# Designing a minibinder against a hemerythrin domain-containing protein

The target is a hemerythrin domain-containing protein from Pseudomonadota.

Target sequence: MTTKQSAGGKDALALLREDHANVKKAFAEFEELGDRAYVGKKRLAEEICKDLELHTRIEEEIFYPAVRRALKDAAPLLDEALVEHGSAKTLIKQIQGMDASAELFDATVKVLSEYIDHHVKEEEQEMFPLVRKTDLDLKVLGEELFARKQKLA

Starting binder sequence: KKPPKPPKKKKKKKKKLEKKMLKRLKSFKKFLKSQIKKIRKALKALKKKPKSNPKVSPKELKEAYKLLEFLYKLYNKYKKLYNRLKRRLRRR

Backbone model:
């Protein structure tokens, strides 16, 4: 009975907030796993990393260029967000190359979790309010993001 | 071309937002420093394990060093951002 993909994503910001909430929930689920639940930990961490790669990709290909074009004053925020995406991808690559039993696996996932939380808060609290004030058609942009995400998944 | 006039009724709104940013930067900077300490401790423990221990590998050591280097770069970046914003707010 769930219509998860269409229900939350009417406009671009709602769709991105849904992705942010889903990733936050997944990190919380990771922290609930037992210390020796290596199969579950690896599976969930890989899912988180895949979801983040997809999310950052649609932002970089569609969302950020649209915002940069519509709001010249957003350029510093967008530049910072792109740097943060690069940093997150470095952590993602490290996690993907690690065995879940490795001593630093949990710590590396925790660093990614806190870094993503920081990045998401900057987007939602600083960038999104500015985007809301533009004349961007956020429904059309949301449709583009959704379609791209479906194609890449 | 003349420099812009000094701000007069510039925003309480902008200053309030910048104070929130400063608190977030301070908290994240502190988190990064804490993680650096944790990783250094874990790296030290990894180096003391016998080479025949199945949990320890050269790959694992390499990953630890890369993570530590990444965290130092990130910490220094956010330290600079924090200091710049803090200085800007004091001039206001």
């Amino acid at each position: 009975m769930t219509t998860k993909q269409s229900a939350g994503g009417k406009d671009a910001l709602a769709l991105l907030r849904e992705d942010h909430a889903n990733v936050k929930k997944a990190f919380a689920e990771f922290e609930e796993l037992g210390d020796r639940a290596y199969v579950g930990k690896k599976r969930l961490a890989e899912e988180i990393c895949k979801d983040l790669e997809l999310h950052t990709r649609i932002e970089e290909e569609i969302f950020y260029p649209a915002v940069r074009r519509a709001l010249k004053d957003a350029a510093p925020l967008l530049d910072e967000a792109l740097v943060e995406h690069g940093s997150a991808k470095t952590l993602i690559k490290q996690i993907q190359g690690m065995d879940a039993s490795a001593e630093l696996f949990d710590a590396t996932v925790k660093v990614l979790s806190e870094y993503i939380d920081h990045h998401v808060k900057e987007e939602e609290q600083e960038m999104f309010p500015l985007v809301r004030k533009t004349d961007l058609d956020l429904k059309v942009l949301g449709e583009e993001l959704f379609a791209r995400k479906q194609k890449l998944a | 071309k003349k420099p812009p006039k000094p701000p007069k009724k510039k925003k309480k709104k902008k200053k309030k937002l910048e104070k929130k940013m400063l608190k977030r930067l301070k908290s994240f900077k502190k988190f990064l420093k804490s993680q650096i300490k944790k990783i250094r401790k874990a790296l030290k423990a990894l180096k003391k394990k016998p080479k025949s221990n199945p949990k320890v590998s050269p790959k694992e050591l390499k990953e630890a060093y890369k993570l530590l280097e990444f965290l130092y770069k990130l910490y220094n970046k956010y330290k600079k951002l924090y200091n710049r914003l803090k200085r800007r707010l004091r001039r206001r």

All structures and changes in binding described here are computed, not measured.

## 1. p.Leu46Arg

Should the binder with p.Leu46Arg bind worse than the parent sequence, the best design so far? Yes, it is predicted to bind worse, and the swap is dropped.

Leu46, in the binder's first helix, rests against target Glu103. Arginine might seem a natural partner for that acid, but this candidate cannot be placed reliably on the target, so no contacts explain the result.

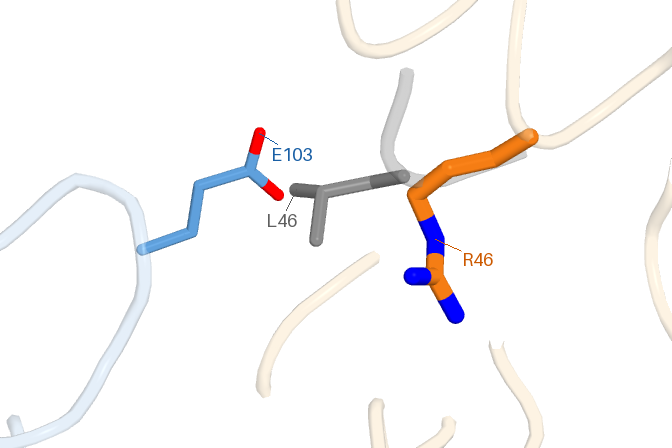
Swap p.Leu46Arg, with the old side chain gray, the new one orange and target Glu103 blue. In every panel, a dashed line is a polar contact in that particular model; the text counts only contacts that most of the models share.

## 2. p.Lys77His

Does p.Lys77His undermine what the parent sequence already does well? No, predicted binding improves, and the swap is carried forward.

In the binder's second helix, Lys77 forms a salt bridge with target Glu80. Histidine makes a hydrogen bond there instead, and binder Tyr78 gains one to target Tyr115. The shorter side chain may fit this spot better.

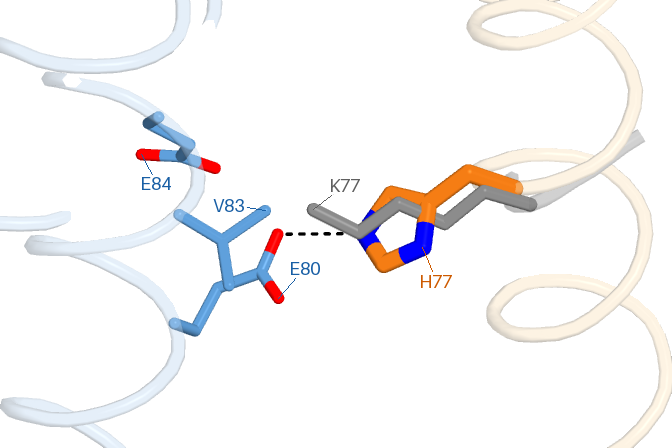
Swap p.Lys77His beside target Glu80, Val83 and Glu84.

## 3. p.Met21His and p.Glu60Tyr

Should p.Met21His and p.Glu60Tyr go into the next round? No; together they weaken predicted binding, and both are left behind.

Binder Met21 only grazes target Glu122 and Glu126, whereas histidine hydrogen-bonds to the former and leans on the latter. Tyrosine at binder position 60 trades a faint contact with target Ala102 for packing against Glu103 and Leu104. These closer contacts do not explain the decline.

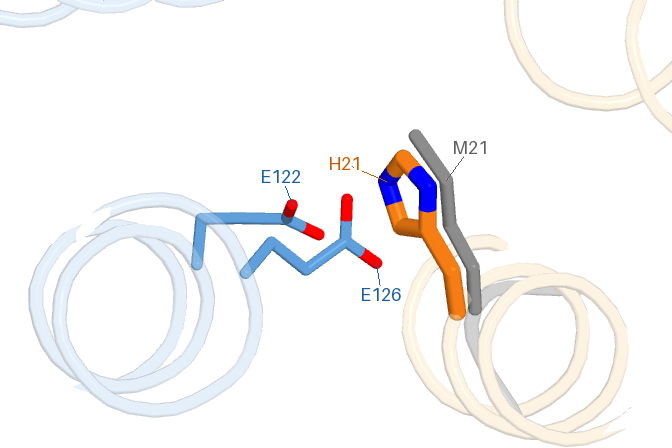
Swap p.Met21His beside target Glu122 and Glu126.

## 4. p.Lys66Ala and p.Tyr72Gln

Are p.Lys66Ala and p.Tyr72Gln expected to increase affinity? Yes, an increase is expected, and both join the parent sequence.

On the binder's second helix, position 66 skims target Gln94 before and after, while position 72 has no lasting partner. Elsewhere, binder Lys59 gains a hydrogen bond to the backbone of target Gly97, and binder Glu63 settles against target Met98. The benefit may be indirect, and neither swap can claim it alone.

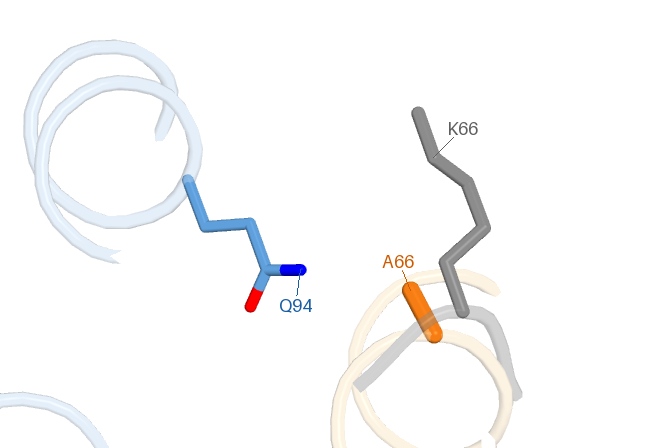
Swap p.Lys66Ala near target Gln94.

## 5. p.Arg24Ile and p.Ala64Gly

Is the candidate with p.Arg24Ile and p.Ala64Gly a tighter or a looser binder than the parent sequence? Looser, by prediction, so it is set aside.

Binder Arg24 hydrogen-bonds to target Gln125 and forms a salt bridge with Glu126. Isoleucine can do neither and merely brushes target His118 and Gln125. Binder position 64 stays at the fringe of target Leu104, while binder Glu63 loses target Met98. The missing polar bonds are a plausible cause, though glycine can also destabilize a helix.

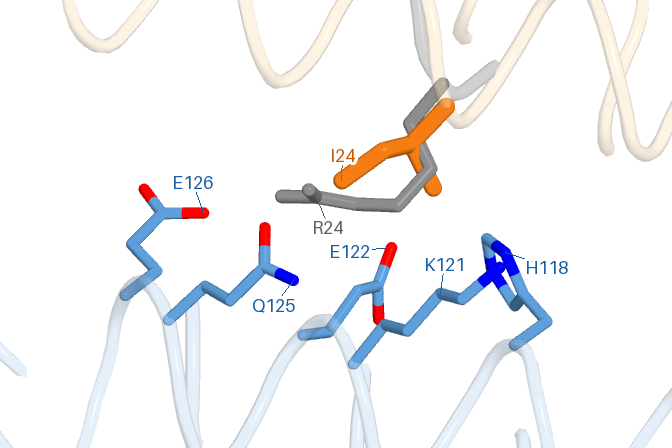
Swap p.Arg24Ile near target His118, Gln125 and Glu126.

## 6. p.Lys10His and p.Tyr78Gln

If p.Lys10His and p.Tyr78Gln were adopted, would they be worth keeping? Yes, modelled binding improves, and both stay.

Binder Tyr78 hydrogen-bonds to target Glu80, Glu84 and Tyr115 and lies against Tyr115 and His118. Glutamine only grazes target Glu80 and His118, and binder position 10 has no regular contact either way. However, binder Leu81 now meets target Glu80, and binder Lys13 no longer sits near the like charge of target Lys133. These shifts may outweigh the lost bonds.

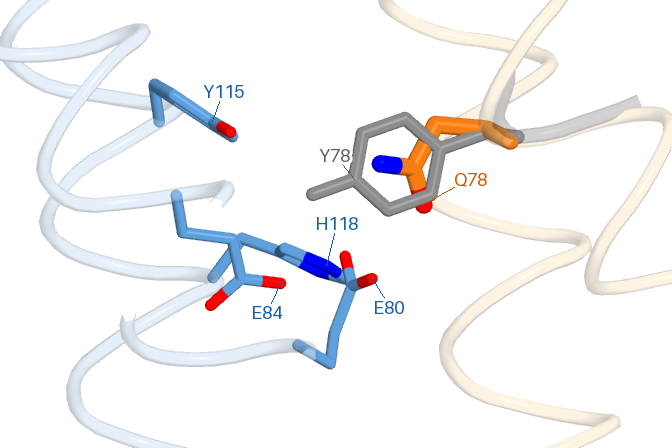
Swap p.Tyr78Gln among target Glu80, Glu84, Tyr115 and His118.

## 7. p.Phe28Ile and p.Leu46Lys

Should the candidate with p.Phe28Ile and p.Leu46Lys bind worse than the parent sequence? Yes, far worse in the prediction, and it is discarded.

On the binder's first helix, Phe28 lies across target Glu114, Tyr115 and His118, while Leu46 just reaches target Glu103. The new candidate has no dependable bound arrangement. Losing the broad ring may hurt, but a positive residue at position 46 also fares poorly in candidate 1, so either swap could be responsible.

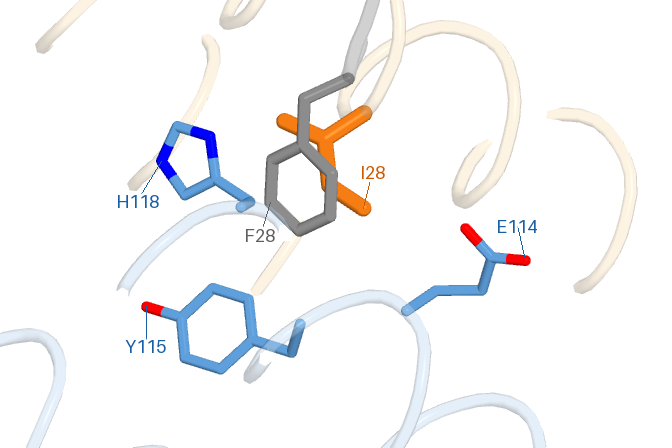
Swap p.Phe28Ile with target Glu114, Tyr115 and His118.

## 8. p.Lys51Asn

Does p.Lys51Asn undermine what the parent sequence does well? No, predicted binding keeps pace, but without a gain Lys51 stays.

Neither side chain engages the target from this binder loop, which probably explains the tolerance. Elsewhere, binder Gln78 gains packing against target His118, and binder Arg24 loses its salt bridge to target Glu126.

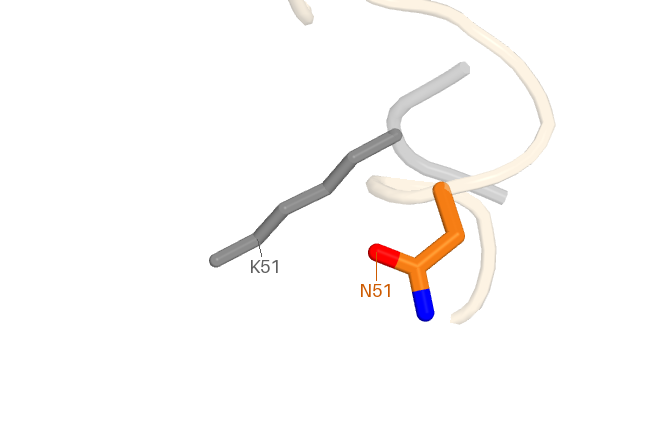
Swap p.Lys51Asn, with no target residue near enough to draw.

## 9. p.Lys14Leu and p.Ala42Phe

Should p.Lys14Leu and p.Ala42Phe go into the next round? Yes; they boost computed binding and are both retained.

Both sit in the binder's first helix, where neither old residue has a stable target contact. Leu14 still has none, but Phe42 reaches target Glu103 and Leu104. The ring plausibly covers surface that alanine leaves exposed, although its effect is not tested alone.

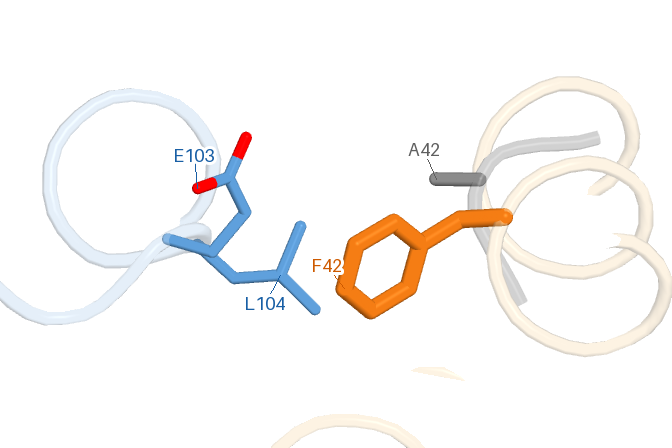
Swap p.Ala42Phe beside target Glu103 and Leu104.

## 10. p.Met21Arg and p.Glu60Asn

Are p.Met21Arg and p.Glu60Asn expected to raise affinity? Yes, a rise is expected, and this candidate becomes the parent sequence.

Binder Arg21 keeps methionine's packing against target Glu126 and adds a salt bridge to Glu122. Binder Asn60 gives up glutamate's contact with target Ala102 and its hydrogen bond to the Glu103 backbone, barely reaching that residue. Meanwhile, Lys55 in the binder's loop forms a salt bridge with target Glu103. Both swaps make the binder more positive, which may suit these acidic patches.

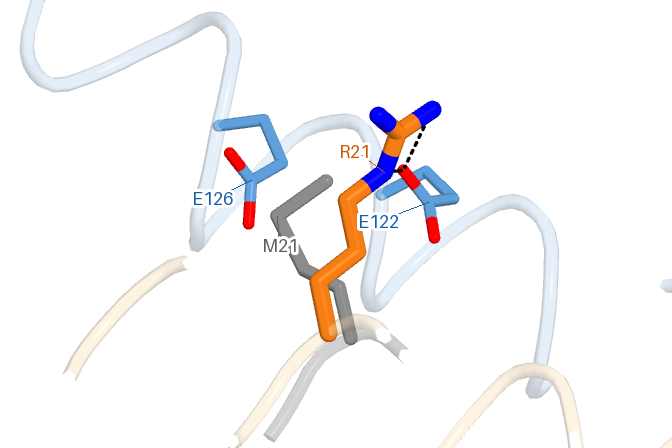
Swap p.Met21Arg beside target Glu122 and Glu126.

## 11. p.Arg24Lys and p.Phe31Asn

Do p.Arg24Lys and p.Phe31Asn make a tighter or a looser binder than the parent sequence? A much looser one is predicted, and neither is kept.

Binder Arg24 forms salt bridges with target Glu122 and Glu126 and lies along Lys121 and Gln125. Lysine, despite its equal charge, retains only the hydrogen bond to Gln125. Binder Phe31 covers target Lys110, Val111 and Glu114, whereas asparagine hardly reaches Glu114. Target Glu80 also changes partners, from binder His77 to Arg21 and Leu81. Lost charge pairing and lost nonpolar packing may both contribute.

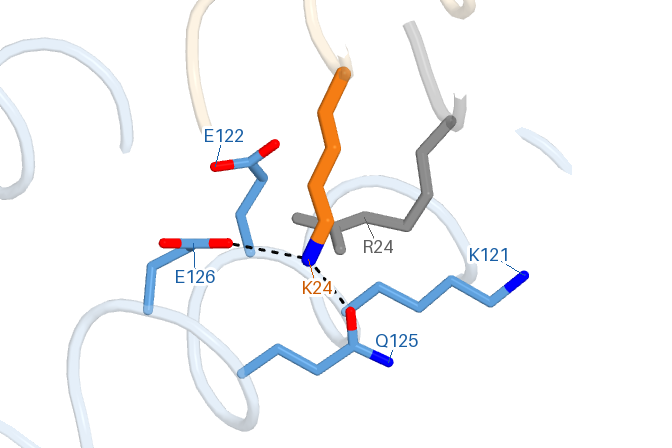
Swap p.Arg24Lys among target Lys121, Glu122, Gln125 and Glu126.

## 12. p.Lys55Arg and p.Glu63Pro

Would p.Lys55Arg and p.Glu63Pro be worth keeping? Not especially; modelled binding barely changes, so the parent sequence stands.

Arginine preserves the binder loop's salt bridge to target Glu103, and proline rests against target Met98 as glutamate does. Binder Lys59 trades its bond to target Gly97 for contacts with Asp99, Ser101 and Ala102. Proline often disrupts helices but may be tolerated this early in the second one.

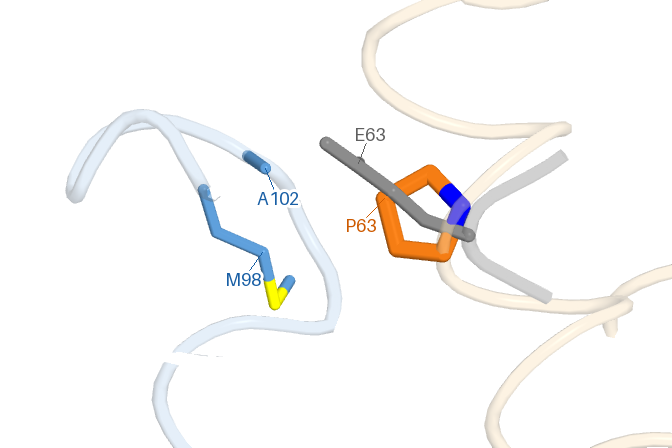
Swap p.Glu63Pro near target Met98 and Ala102.

## 13. p.Arg21Tyr and p.Phe31Trp

Should the candidate with p.Arg21Tyr and p.Phe31Trp bind worse? No, it is predicted to roughly match the parent sequence, which stays in place.

Binder Tyr21 still lies against target Glu122 and Glu126, with a hydrogen bond replacing the salt bridge to Glu122. Binder Trp31 covers the same patch as phenylalanine, suggesting that either ring fits. Binder Arg24 loses its salt bridge to target Glu122 and its packing against Gln125, at no evident net cost.

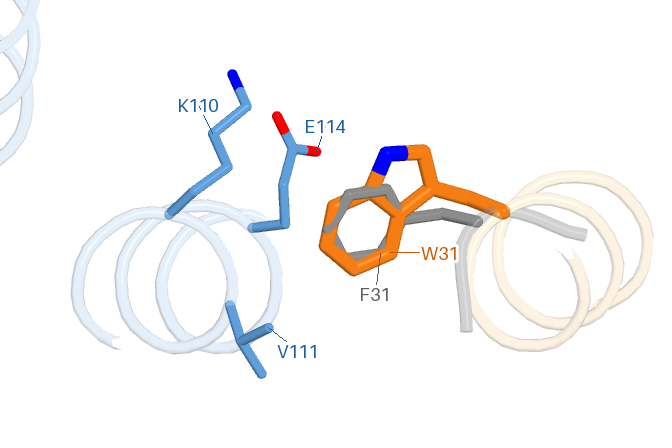
Swap p.Phe31Trp with target Lys110, Val111 and Glu114.

## 14. p.Leu71Ala

Does p.Leu71Ala undermine what the parent sequence does well? Yes, predicted binding weakens, so leucine remains.

Leu71 reaches from the binder's second helix to target Val111, and alanine loses that contact. Binder Glu63 gains a backbone hydrogen bond with target Gln94, and binder Leu67 meets target Ala107, but these apparently cannot replace the hydrophobic packing.

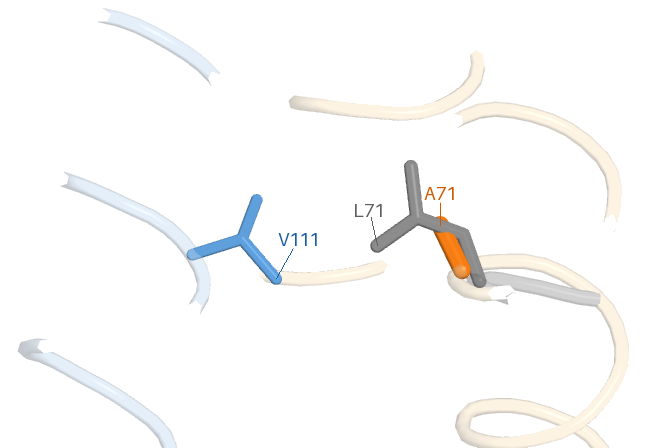
Swap p.Leu71Ala near target Val111.

## 15. p.Glu63Asp and p.Phe70Leu

Should p.Glu63Asp and p.Phe70Leu go into the next round? They are optional; computed binding seems unaffected, and they are not adopted.

Binder Asp63 keeps the contact with target Met98 and adds a backbone hydrogen bond with Gln94. Binder Phe70 spans target Ser87, Leu91, Val111 and Tyr115, while leucine sits against Thr90 and Leu91. A smaller hydrophobic residue may suffice, unless the two swaps offset each other.

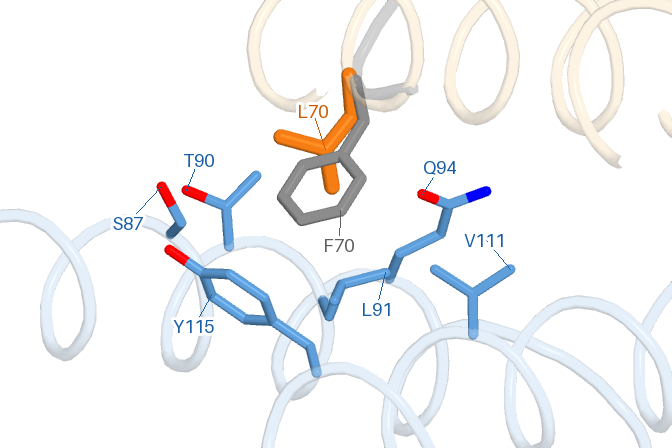
Swap p.Phe70Leu among target Ser87, Thr90, Leu91, Val111 and Tyr115.

## 16. p.Phe42Tyr and p.Ala64Gly

Are p.Phe42Tyr and p.Ala64Gly expected to increase affinity? No; little change is expected, and neither is taken up.

Binder Tyr42 lies against target Glu103 and Leu104 just as phenylalanine does. Binder position 64 still skims target Leu104, and binder Leu81 gains contact with target Glu80. Glycine's apparent harmlessness here points to p.Arg24Ile as the likelier problem in candidate 5.

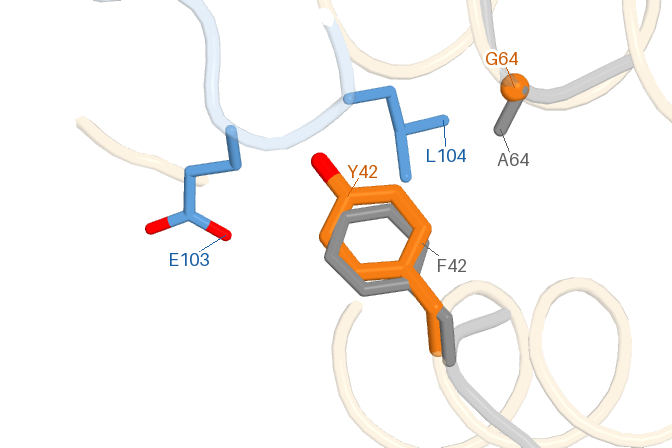
Swaps p.Phe42Tyr and p.Ala64Gly near target Glu103 and Leu104.

## 17. p.Lys59Ala

Is the p.Lys59Ala candidate tighter or looser than the parent sequence? Neither; predicted affinity is about equal, and lysine stays.

Alanine removes the hydrogen bond from Lys59, early in the binder's second helix, to the backbone of target Gly97. Binder Phe70 picks up target Thr90, while binder Leu67 loses target Val111. The hydrogen bond appears dispensable, perhaps because water can replace it.

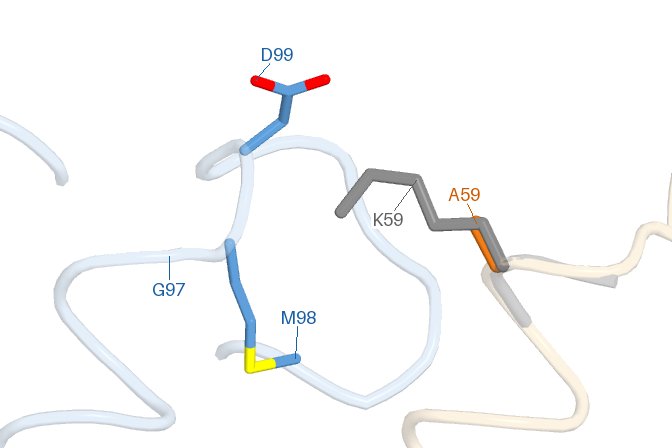
Swap p.Lys59Ala near target Gly97, Met98 and Asp99.

## What this target wants from a binder

The best design is candidate 10, predicted to bind far better than the start. It carries p.Lys10His, p.Lys14Leu, p.Met21Arg, p.Ala42Phe, p.Glu60Asn, p.Lys66Ala, p.Tyr72Gln, p.Lys77His and p.Tyr78Gln.

Final binder sequence: KKPPKPPKKHKKKLKKLEKKRLKRLKSFKKFLKSQIKKIRKFLKALKKKPKSNPKVSPKNLKEAYALLEFLQKLYNHQKKLYNRLKRRLRRR

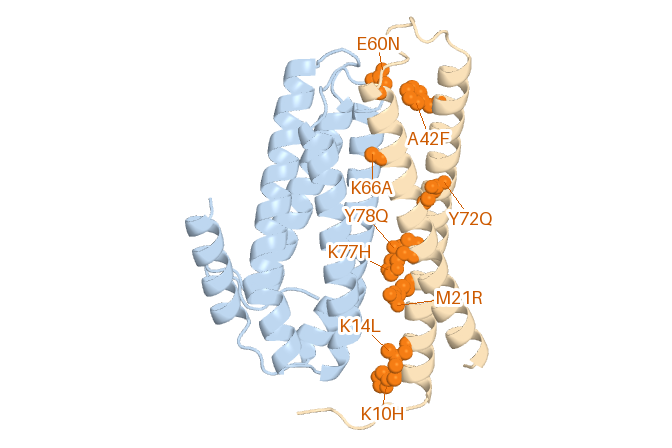
The final complex, with the target pale blue, the binder pale orange and side chains changed from the start as orange spheres.

The predictions favor a hydrophobic core, with binder Phe28, Phe31, Leu67, Phe70, Leu71 and Leu74 covering the surface around target Val111 and Tyr115. Leu71 has the most direct support, while position 31 appears to accept tryptophan and position 70 leucine. Binder Ile39 and an aromatic ring at position 42 extend the packing to target Leu104.

Around that core, they favor positive or hydrogen-bonding partners for the target's acids: binder Arg24 and an arginine or tyrosine at position 21 for target Glu122 and Glu126, lysine or arginine at binder position 55 for target Glu103, and binder His77 for target Glu80. Binder positions 51, 59 and 63 appear forgiving.

The predictions argue against arginine at binder position 46 and alanine at 71. With less certainty, since the swaps come in pairs, they also disfavor lysine at 46, replacing Arg24, removing the rings at 28 and 31, and combining His21 with Tyr60.